The target is GldH, a gliding motility lipoprotein from Bacteroidota, and the binder is an 88-residue minibinder.

Target sequence: MKNSALYIFLSVLSLMFLACDKNRVFEQNITVEGGSWAMDNMATFEFEITDTLAEYNILINIRNRNDYPYSNIYLFLQLTAPDGKKATDTLNCLLTDEKGRFLGKSAGNLWDNRIPYKWGVKFPMLGKYKVNYIQAMRHEKLEAITDVGLRIEKNSK

Starting binder: DRFELVLRFMLENKDKFSQLNAKLYHAFVKILDRYIKTGDEEEVREAYEEELEEYLEEAEEEGELDEEAVEVFEELFEEFIEFIEEQQ

In silico complex, binder last:
Amino acid sequence: MKNSALYIFLSVLSLMFLACDKNRVFEQNITVEGGSWAMDNMATFEFEITDTLAEYNILINIRNRNDYPYSNIYLFLQLTAPDGKKATDTLNCLLTDEKGRFLGKSAGNLWDNRIPYKWGVKFPMLGKYKVNYIQAMRHEKLEAITDVGLRIEKNSK
Amino acid sequence: DRFELVLRFMLENKDKFSQLNAKLYHAFVKILDRYIKTGDEEEVREAYEEELEEYLEEAEEEGELDEEAVEVFEELFEEFIEFIEEQQ
Repeated sequence: MKNSALYIFLSVLSLMFLACDKNRVFEQNITVEGGSWAMDNMATFEFEITDTLAEYNILINIRNRNDYPYSNIYLFLQLTAPDGKKATDTLNCLLTDEKGRFLGKSAGNLWDNRIPYKWGVKFPMLGKYKVNYIQAMRHEKLEAITDVGLRIEKNSK
Repeated sequence: DRFELVLRFMLENKDKFSQLNAKLYHAFVKILDRYIKTGDEEEVREAYEEELEEYLEEAEEEGELDEEAVEVFEELFEEFIEFIEEQQ
């Protein structure tokens, strides 16, 4: 009896964890080897859109070490639609507040940032999309960046 | 592909970019962004004039003009204009 209630509780708990990220359509992170992100080391992500009526959020994932020396990271980003049409943007991603405190979620000596790029947008066509981005800091190699990623999620109503 | 052109320009001129101060580097990023978004040389020239004017006004107020960095910024802009014109 007591063990059966425990198993039911653990099963419900595990289902609740699954439901916590049910809006995720895509999430991928790329480890930057040695924590040194070269300008010509383009981050590339491909994802599929199966619902053009839904609204989505697009987020950039950046993981930085405590010793990242800047308050921001510039990114040049390109989105390619299934028909090959391209859209480009430049992002100024703030990683610190005005007092130099990191804005991300702490994980030991790392900081996880989910930076909004687009919010509540629709994709105009079904199919495979591609996002590319590079760091556009004034350094050929950008130190203390350990992971770069992309997240696509449905916008909760 | 303007995205790849800007990447190539930045890599080809990395030594000059490293000679900019932080403010002039931020200004040049806005100029590059204008090219990526518009592909229009007149828009790029307008961004250049706006950003340089803003820098010079701020430097006058602070009494801290970095003349060598401004020369690099101006040279880098002339090279960028030549670069984008060669892609026509």

The site spans a set of target strands, carrying Tyr74, Phe76, Gln78, Thr88, Thr90 and Ile134, and the neighboring loops around Met39 and Arg138. The binder faces it with two helices and the loop between them. All structures and shifts in binding described here are computed, and none has been checked by experiment.

## Ser18 to Pro

Problem: Ser18, in the binder's first helix, makes no steady contact with the target. What happens when it becomes Pro?

Solution: The change is predicted to stabilize the complex greatly, and this variant becomes the running best. Pro18 packs against the target's His139, and the binder's Phe17 now rests on target Arg138. Proline's rigid ring may shape the end of the helix so that both residues meet this target loop.

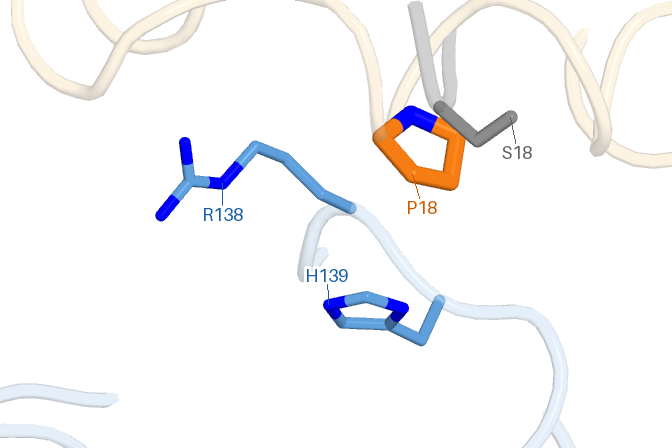
Ser18 to Pro beside Arg138 and His139, with the old side chain in gray, the new one in orange and target residues in blue. Each close-up shows one of several predicted models, with close polar atoms joined by dashes; the text goes by what most predictions agree on, which may be fewer bonds.

## Asp33 to His

Problem: In the binder's second helix, Asp33 packs against the target's Thr90 and hydrogen-bonds to it. How does His fare here?

Solution: It is predicted to be harmful. His33 keeps both interactions with Thr90 and also touches target Asp89, so the contacts alone do not explain the setback. The spot may prefer aspartate's small size or negative charge.

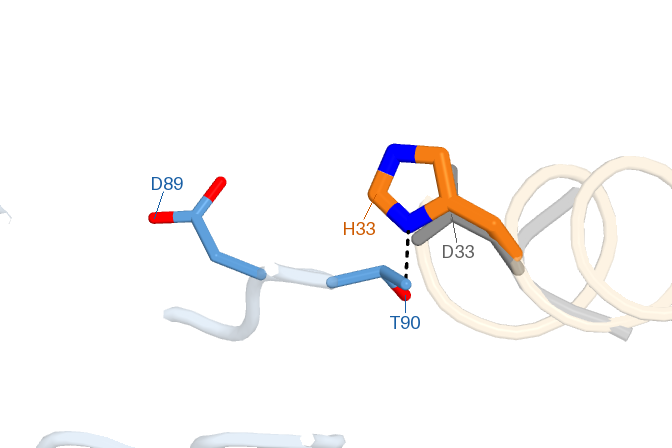
Asp33 to His, with target residues Asp89 and Thr90.

## Leu20 to Gln

Problem: Leu20, in the binder's connecting loop, makes a backbone hydrogen bond to the target's Arg138. What does Gln do in its place?

Solution: This change is predicted to be severely damaging. Gln20 has no steady target contact, and the backbone bond shifts to binder Gln19. The binder's Phe17, Pro18 and Tyr25 lose their packing on target Arg138, His139 and Tyr74, respectively. The hydrophobic leucine probably holds the loop in shape, which would explain how a side chain can matter when the contact comes from the backbone.

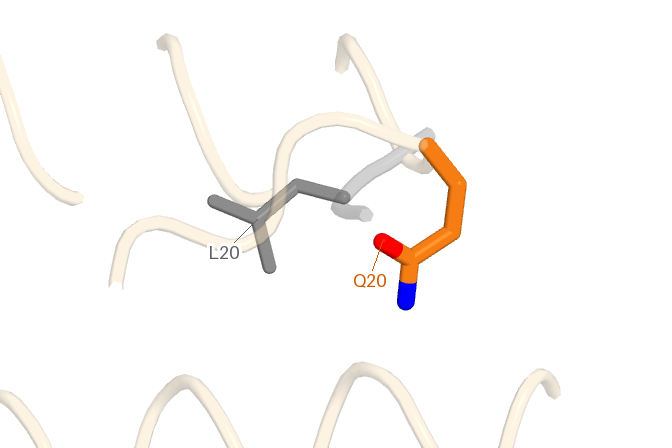
Leu20 to Gln, with no target residue near enough to be drawn.

## Ala22 to Met

Problem: Ala22, early in the binder's second helix, only grazes the target's Arg138. What follows from changing it to Met?

Solution: Methionine is predicted to destabilize the complex, although it does pack against Arg138. One possibility is that a long, greasy side chain is poorly suited to a place beside this charged residue.

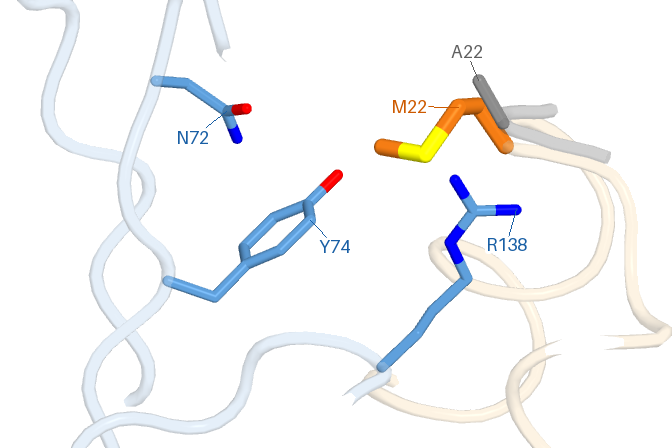
Ala22 to Met, with target residues Asn72, Tyr74 and Arg138.

## Leu11 to Gln

Problem: In the running best, Leu11 of the first helix packs against the target's Met39 and Glu140. How does Gln compare?

Solution: The swap is predicted to be harmful. Gln11 merely brushes target Met39 and Asp40, and farther away the binder's Ile36 loses contact with target Phe76. A polar amide is likely a poorer partner than leucine for the nonpolar Met39.

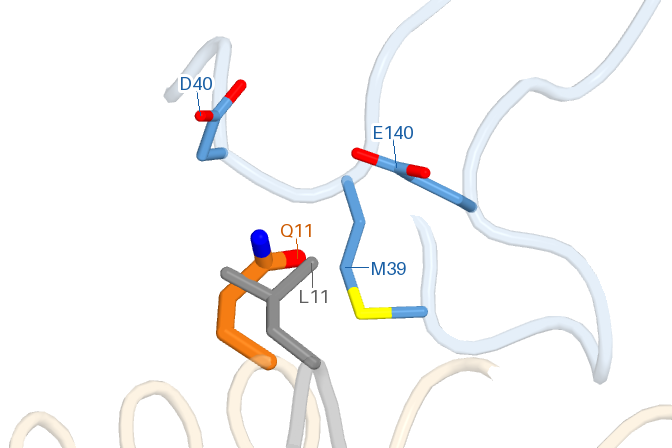
Leu11 to Gln, with target residues Met39, Asp40 and Glu140.

## Tyr25 to His

Problem: Tyr25, in the binder's second helix, packs against the target's Tyr74, Ala136, Met137 and Arg138, and hydrogen-bonds to the backbone of Ala136 and Met137. What is the effect of His?

Solution: Histidine is predicted to be highly advantageous, giving a new running best that also carries Pro18. His25 still packs against Tyr74, Met137 and Arg138 and keeps the bond to Ala136, while binder Leu11 gains contact with target Asp40. Since position 25 itself gives up contacts, the gain is hard to read from them. Perhaps the smaller ring reaches the target backbone with less crowding.

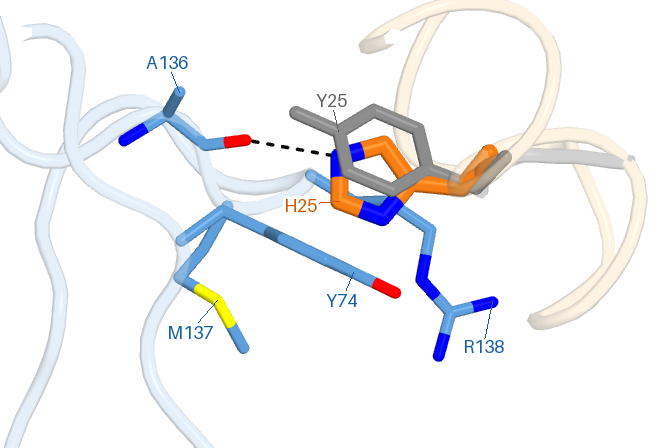
Tyr25 to His, with target residues Tyr74, Ala136, Met137 and Arg138.

## Leu7 to Phe

Problem: The binder's Leu7, in the first helix, lies against target Met39, Asp40 and Ile134. What happens with Phe?

Solution: The larger residue is predicted to be damaging. Phe7 keeps Asp40 and Ile134 but trades Met39 for target Met42. Binder Asp1 gains packing on target Lys86, while Pro18 loses target His139. The stiff ring may nudge the helix enough to disturb its far end.

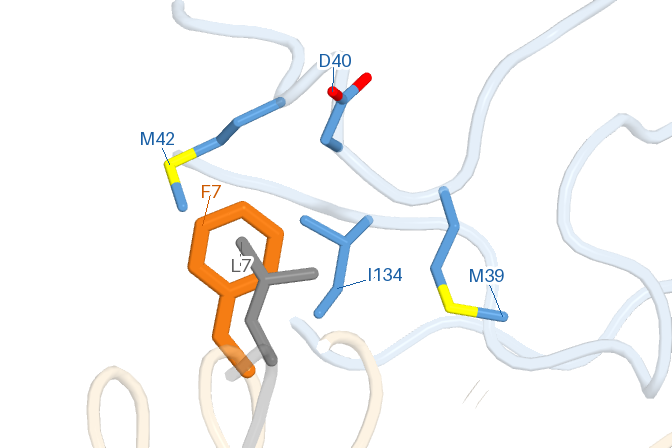
Leu7 to Phe, with target residues Met39, Asp40, Met42 and Ile134.

## Ile36 to Met

Problem: Ile36, in the binder's second helix, packs against the target's Phe76 and Thr88. How does Met do here?

Solution: This change is predicted to be helpful, and it joins Pro18 and His25 in the running best. Met36 touches the same residues, but new contacts appear around it. Binder Asp1 hydrogen-bonds to target Gln78, binder Phe3 packs on Thr88, and binder Lys37 forms a salt bridge with target Asp89. The flexible, unbranched side chain may let the helices settle more comfortably on the strands.

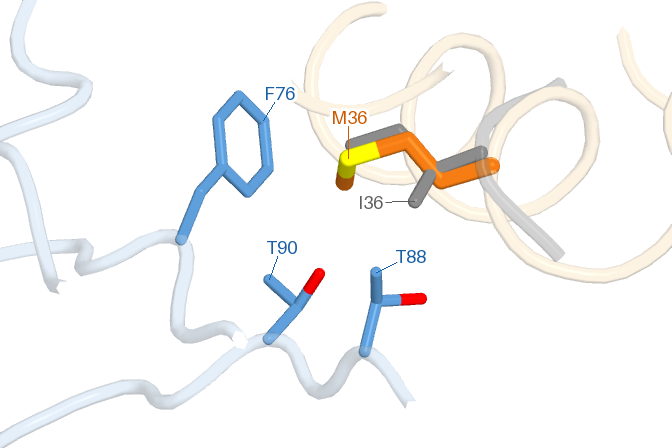
Ile36 to Met, with target residues Phe76, Thr88 and Thr90.

## Ile31 to Val

Problem: Ile31 sits in the binder's second helix without any lasting target contact. What does Val change?

Solution: Valine is predicted to be harmless but no improvement, so Ile31 stays. Val31 also makes no steady contact, though binder Phe3 picks up target Asn132. Trimming one carbon away from the interface probably alters little.

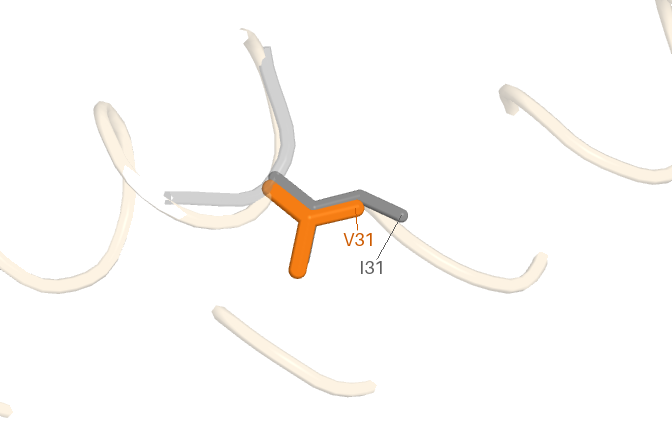
Ile31 to Val, with no target residue close enough to show.

## Lys14 to Arg

Problem: Lys14, in the binder's first helix, packs against the target's Glu140 and forms a salt bridge with it. How does Arg compare?

Solution: Arginine is predicted to be tolerated, with no real gain, and is not carried forward. It keeps both the packing and the salt bridge, suggesting that either long, positive side chain can serve Glu140.

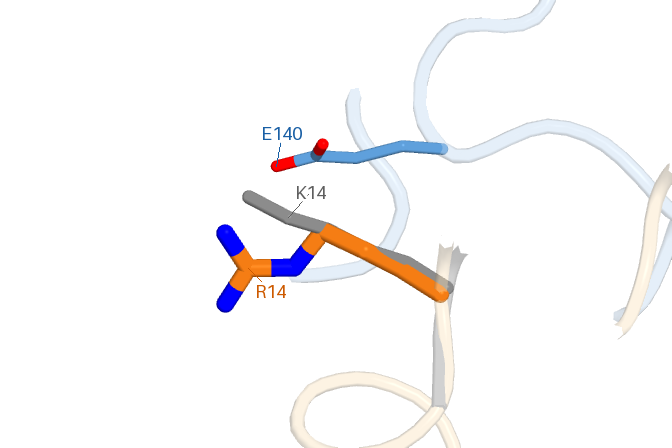
Lys14 to Arg, with target residue Glu140.

## Glu4 to Asp

Problem: Glu4, near the start of the binder's first helix, just brushes the target's Met42. What happens when it is shortened to Asp?

Solution: Predicted binding is essentially unchanged, and Glu4 remains. Asp4 has the same charge and the same glancing contact, so length seems unimportant at this edge.

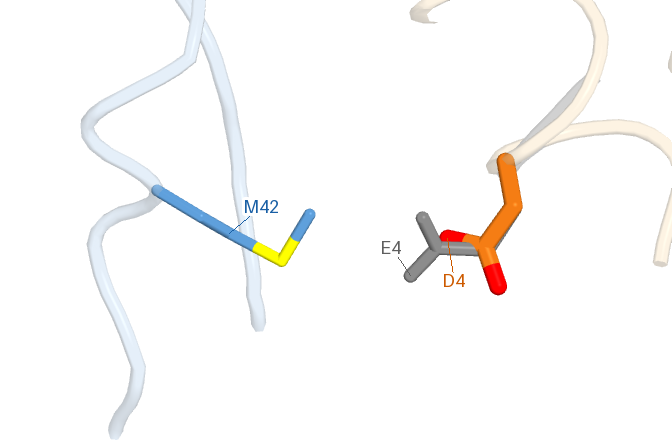
Glu4 to Asp, with target residue Met42.

## Asp33 to Val

Problem: The binder's Asp33 still packs on and hydrogen-bonds to target Thr90. What does Val do here?

Solution: Valine is predicted to destabilize the complex sharply. It packs against target Phe76 and Thr90, but its side chain cannot hydrogen-bond. Histidine kept that bond and fared less badly, so the bond probably matters, along with aspartate's shape or charge. Valine's poor fit in helices may add to the cost.

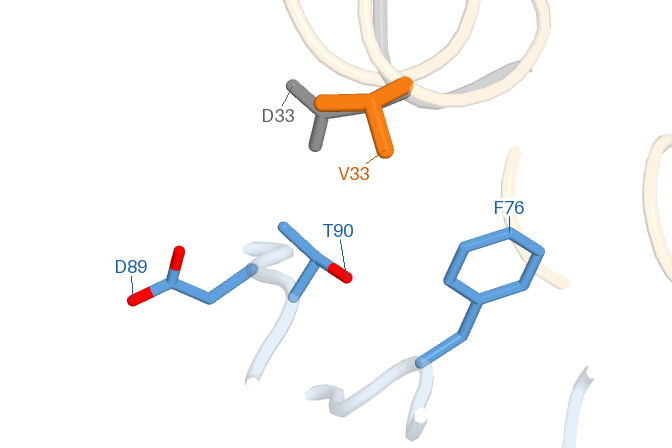
Asp33 to Val, with target residues Phe76, Asp89 and Thr90.

## Asp1 to Glu

Problem: At the binder's N-terminus, Asp1 hydrogen-bonds to the target's Gln78 and forms a salt bridge with Lys86. What is the effect of Glu?

Solution: The change is predicted to be harmless, without benefit, and is not kept. Glu1 holds no steady target contact at all. Polar contacts at a mobile, water-exposed chain end may be worth little.

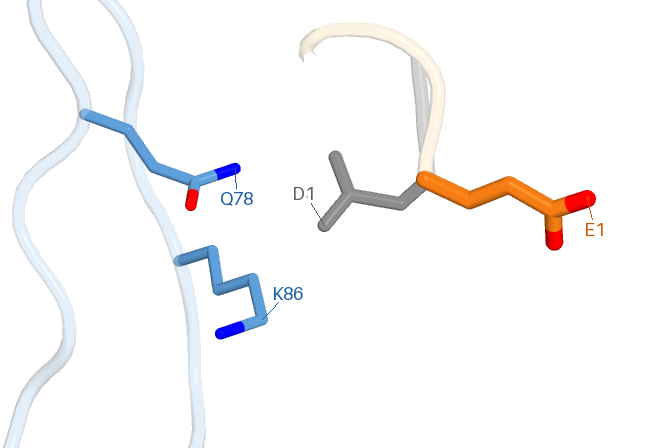
Asp1 to Glu, with target residues Gln78 and Lys86.

## Asp1 to Asn

Problem: What if the binder's Asp1, paired with target Gln78 and Lys86, becomes the uncharged Asn?

Solution: This variant is predicted to be tolerated, about level with the running best, which keeps Asp1. Asn1 only skims Gln78 and Lys86, and binder Phe3 gains target Asn132. Taken with the Glu variant, this suggests that the terminal salt bridge is dispensable.

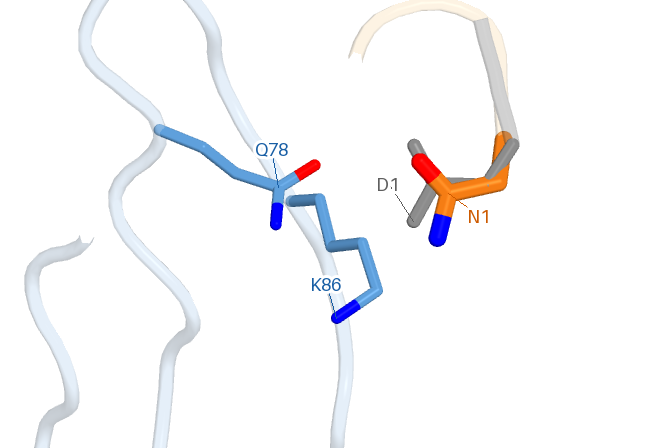
Asp1 to Asn, with target residues Gln78 and Lys86.

## Ala22 to Asp

Problem: The binder's Ala22 makes only slight contact with target Arg138. How does Asp fare?

Solution: Aspartate is predicted to be neutral, so Ala22 stays. Asp22 does form a salt bridge with Arg138, but the cost of shedding water may cancel the reward. It appears to suit this spot better than Met did, though neither added contact improves on alanine.

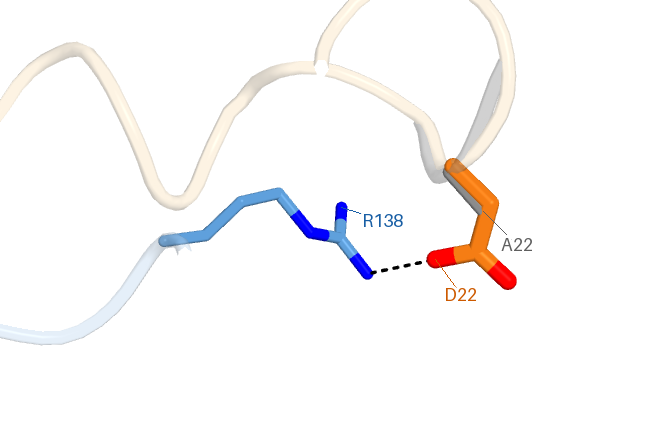
Ala22 to Asp, with target residue Arg138.

## His25 to Leu

Problem: The binder's His25 packs against target Tyr74, Met137 and Arg138 and hydrogen-bonds to the backbone of Ala136. What happens with Leu?

Solution: Leucine is predicted to be very harmful. It packs against the same residues but cannot make the hydrogen bond. Binder Pro18 also loses target His139, while Phe3 gains target Asn132. Across Tyr, His and Leu, the position seems to favor a compact ring that can bond to the target backbone.

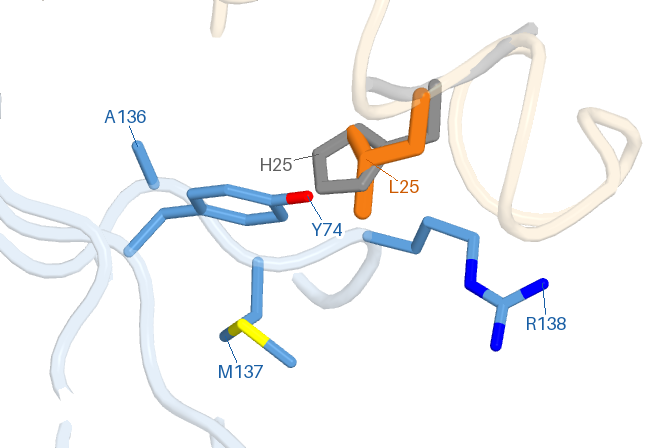
His25 to Leu, with target residues Tyr74, Ala136, Met137 and Arg138.

## Leu32 to Phe

Problem: Leu32, in the binder's second helix, rests on the target's Phe76. What does Phe do in its place?

Solution: The swap is predicted to be tolerated but brings no advantage, and Leu32 is retained. Phe32 packs against Phe76 too, so hydrophobic contact seems sufficient, with nothing extra from an aromatic ring.

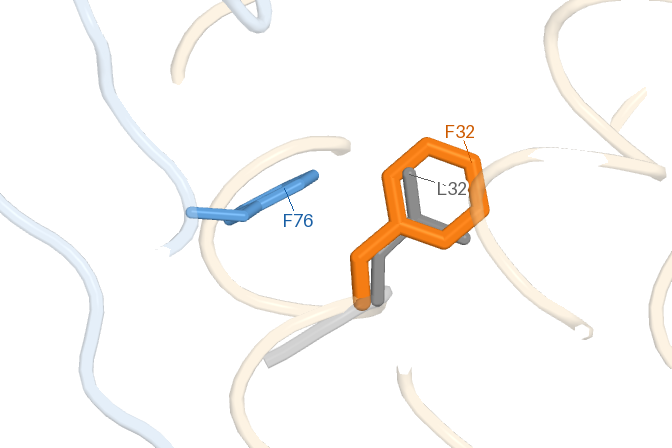
Leu32 to Phe, with target residue Phe76.

## What the target wants

The best design combines Ser18 to Pro, Tyr25 to His and Ile36 to Met. It is predicted to bind far better than the starting binder, and its modelled interface is a confident one.

Final binder: DRFELVLRFMLENKDKFPQLNAKLHHAFVKILDRYMKTGDEEEVREAYEEELEEYLEEAEEEGELDEEAVEVFEELFEEFIEFIEEQQ

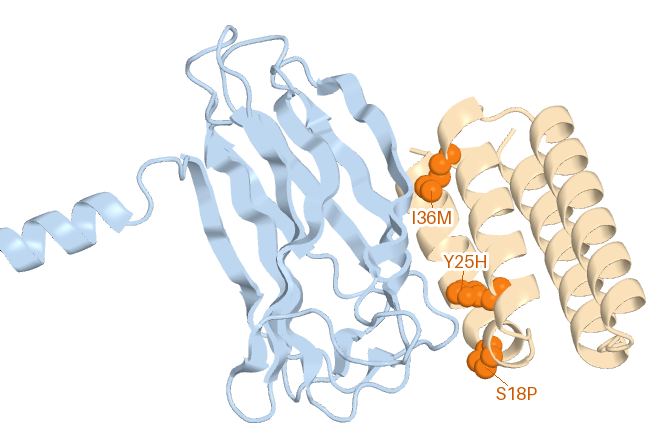
The final complex, with the target in pale blue, the binder in pale orange and the side chains that differ from the start as orange spheres.

The predictions favor hydrophobic cover over the target's Phe76, supplied by binder Phe3, Val6, Met10, Val29, Leu32 and Met36. Of these, only positions 32 and 36 were varied: the first accepts Leu or Phe, and the second prefers Met to Ile. Beside target Met39, leucine is favored at binder positions 7 and 11.

Along the target loop from Ala136 to Glu140, the predictions favor a rigid Pro18, a hydrophobic Leu20 supporting the binder's loop, and His25 bonding to the target backbone. Lys and Arg serve equally at binder position 14, opposite Glu140. On the strands, Asp33 is the preferred partner for target Thr90, while binder positions 1, 4 and 31 accept conservative swaps.

The models argue against extra bulk at binder positions 7 and 33, Met at 22, polar Gln at 11 or 20, and nonpolar side chains that remove the hydrogen bonds at 25 and 33. A new contact alone is no assurance of better predicted binding, so each change is best judged together with what happens to the rest of the interface.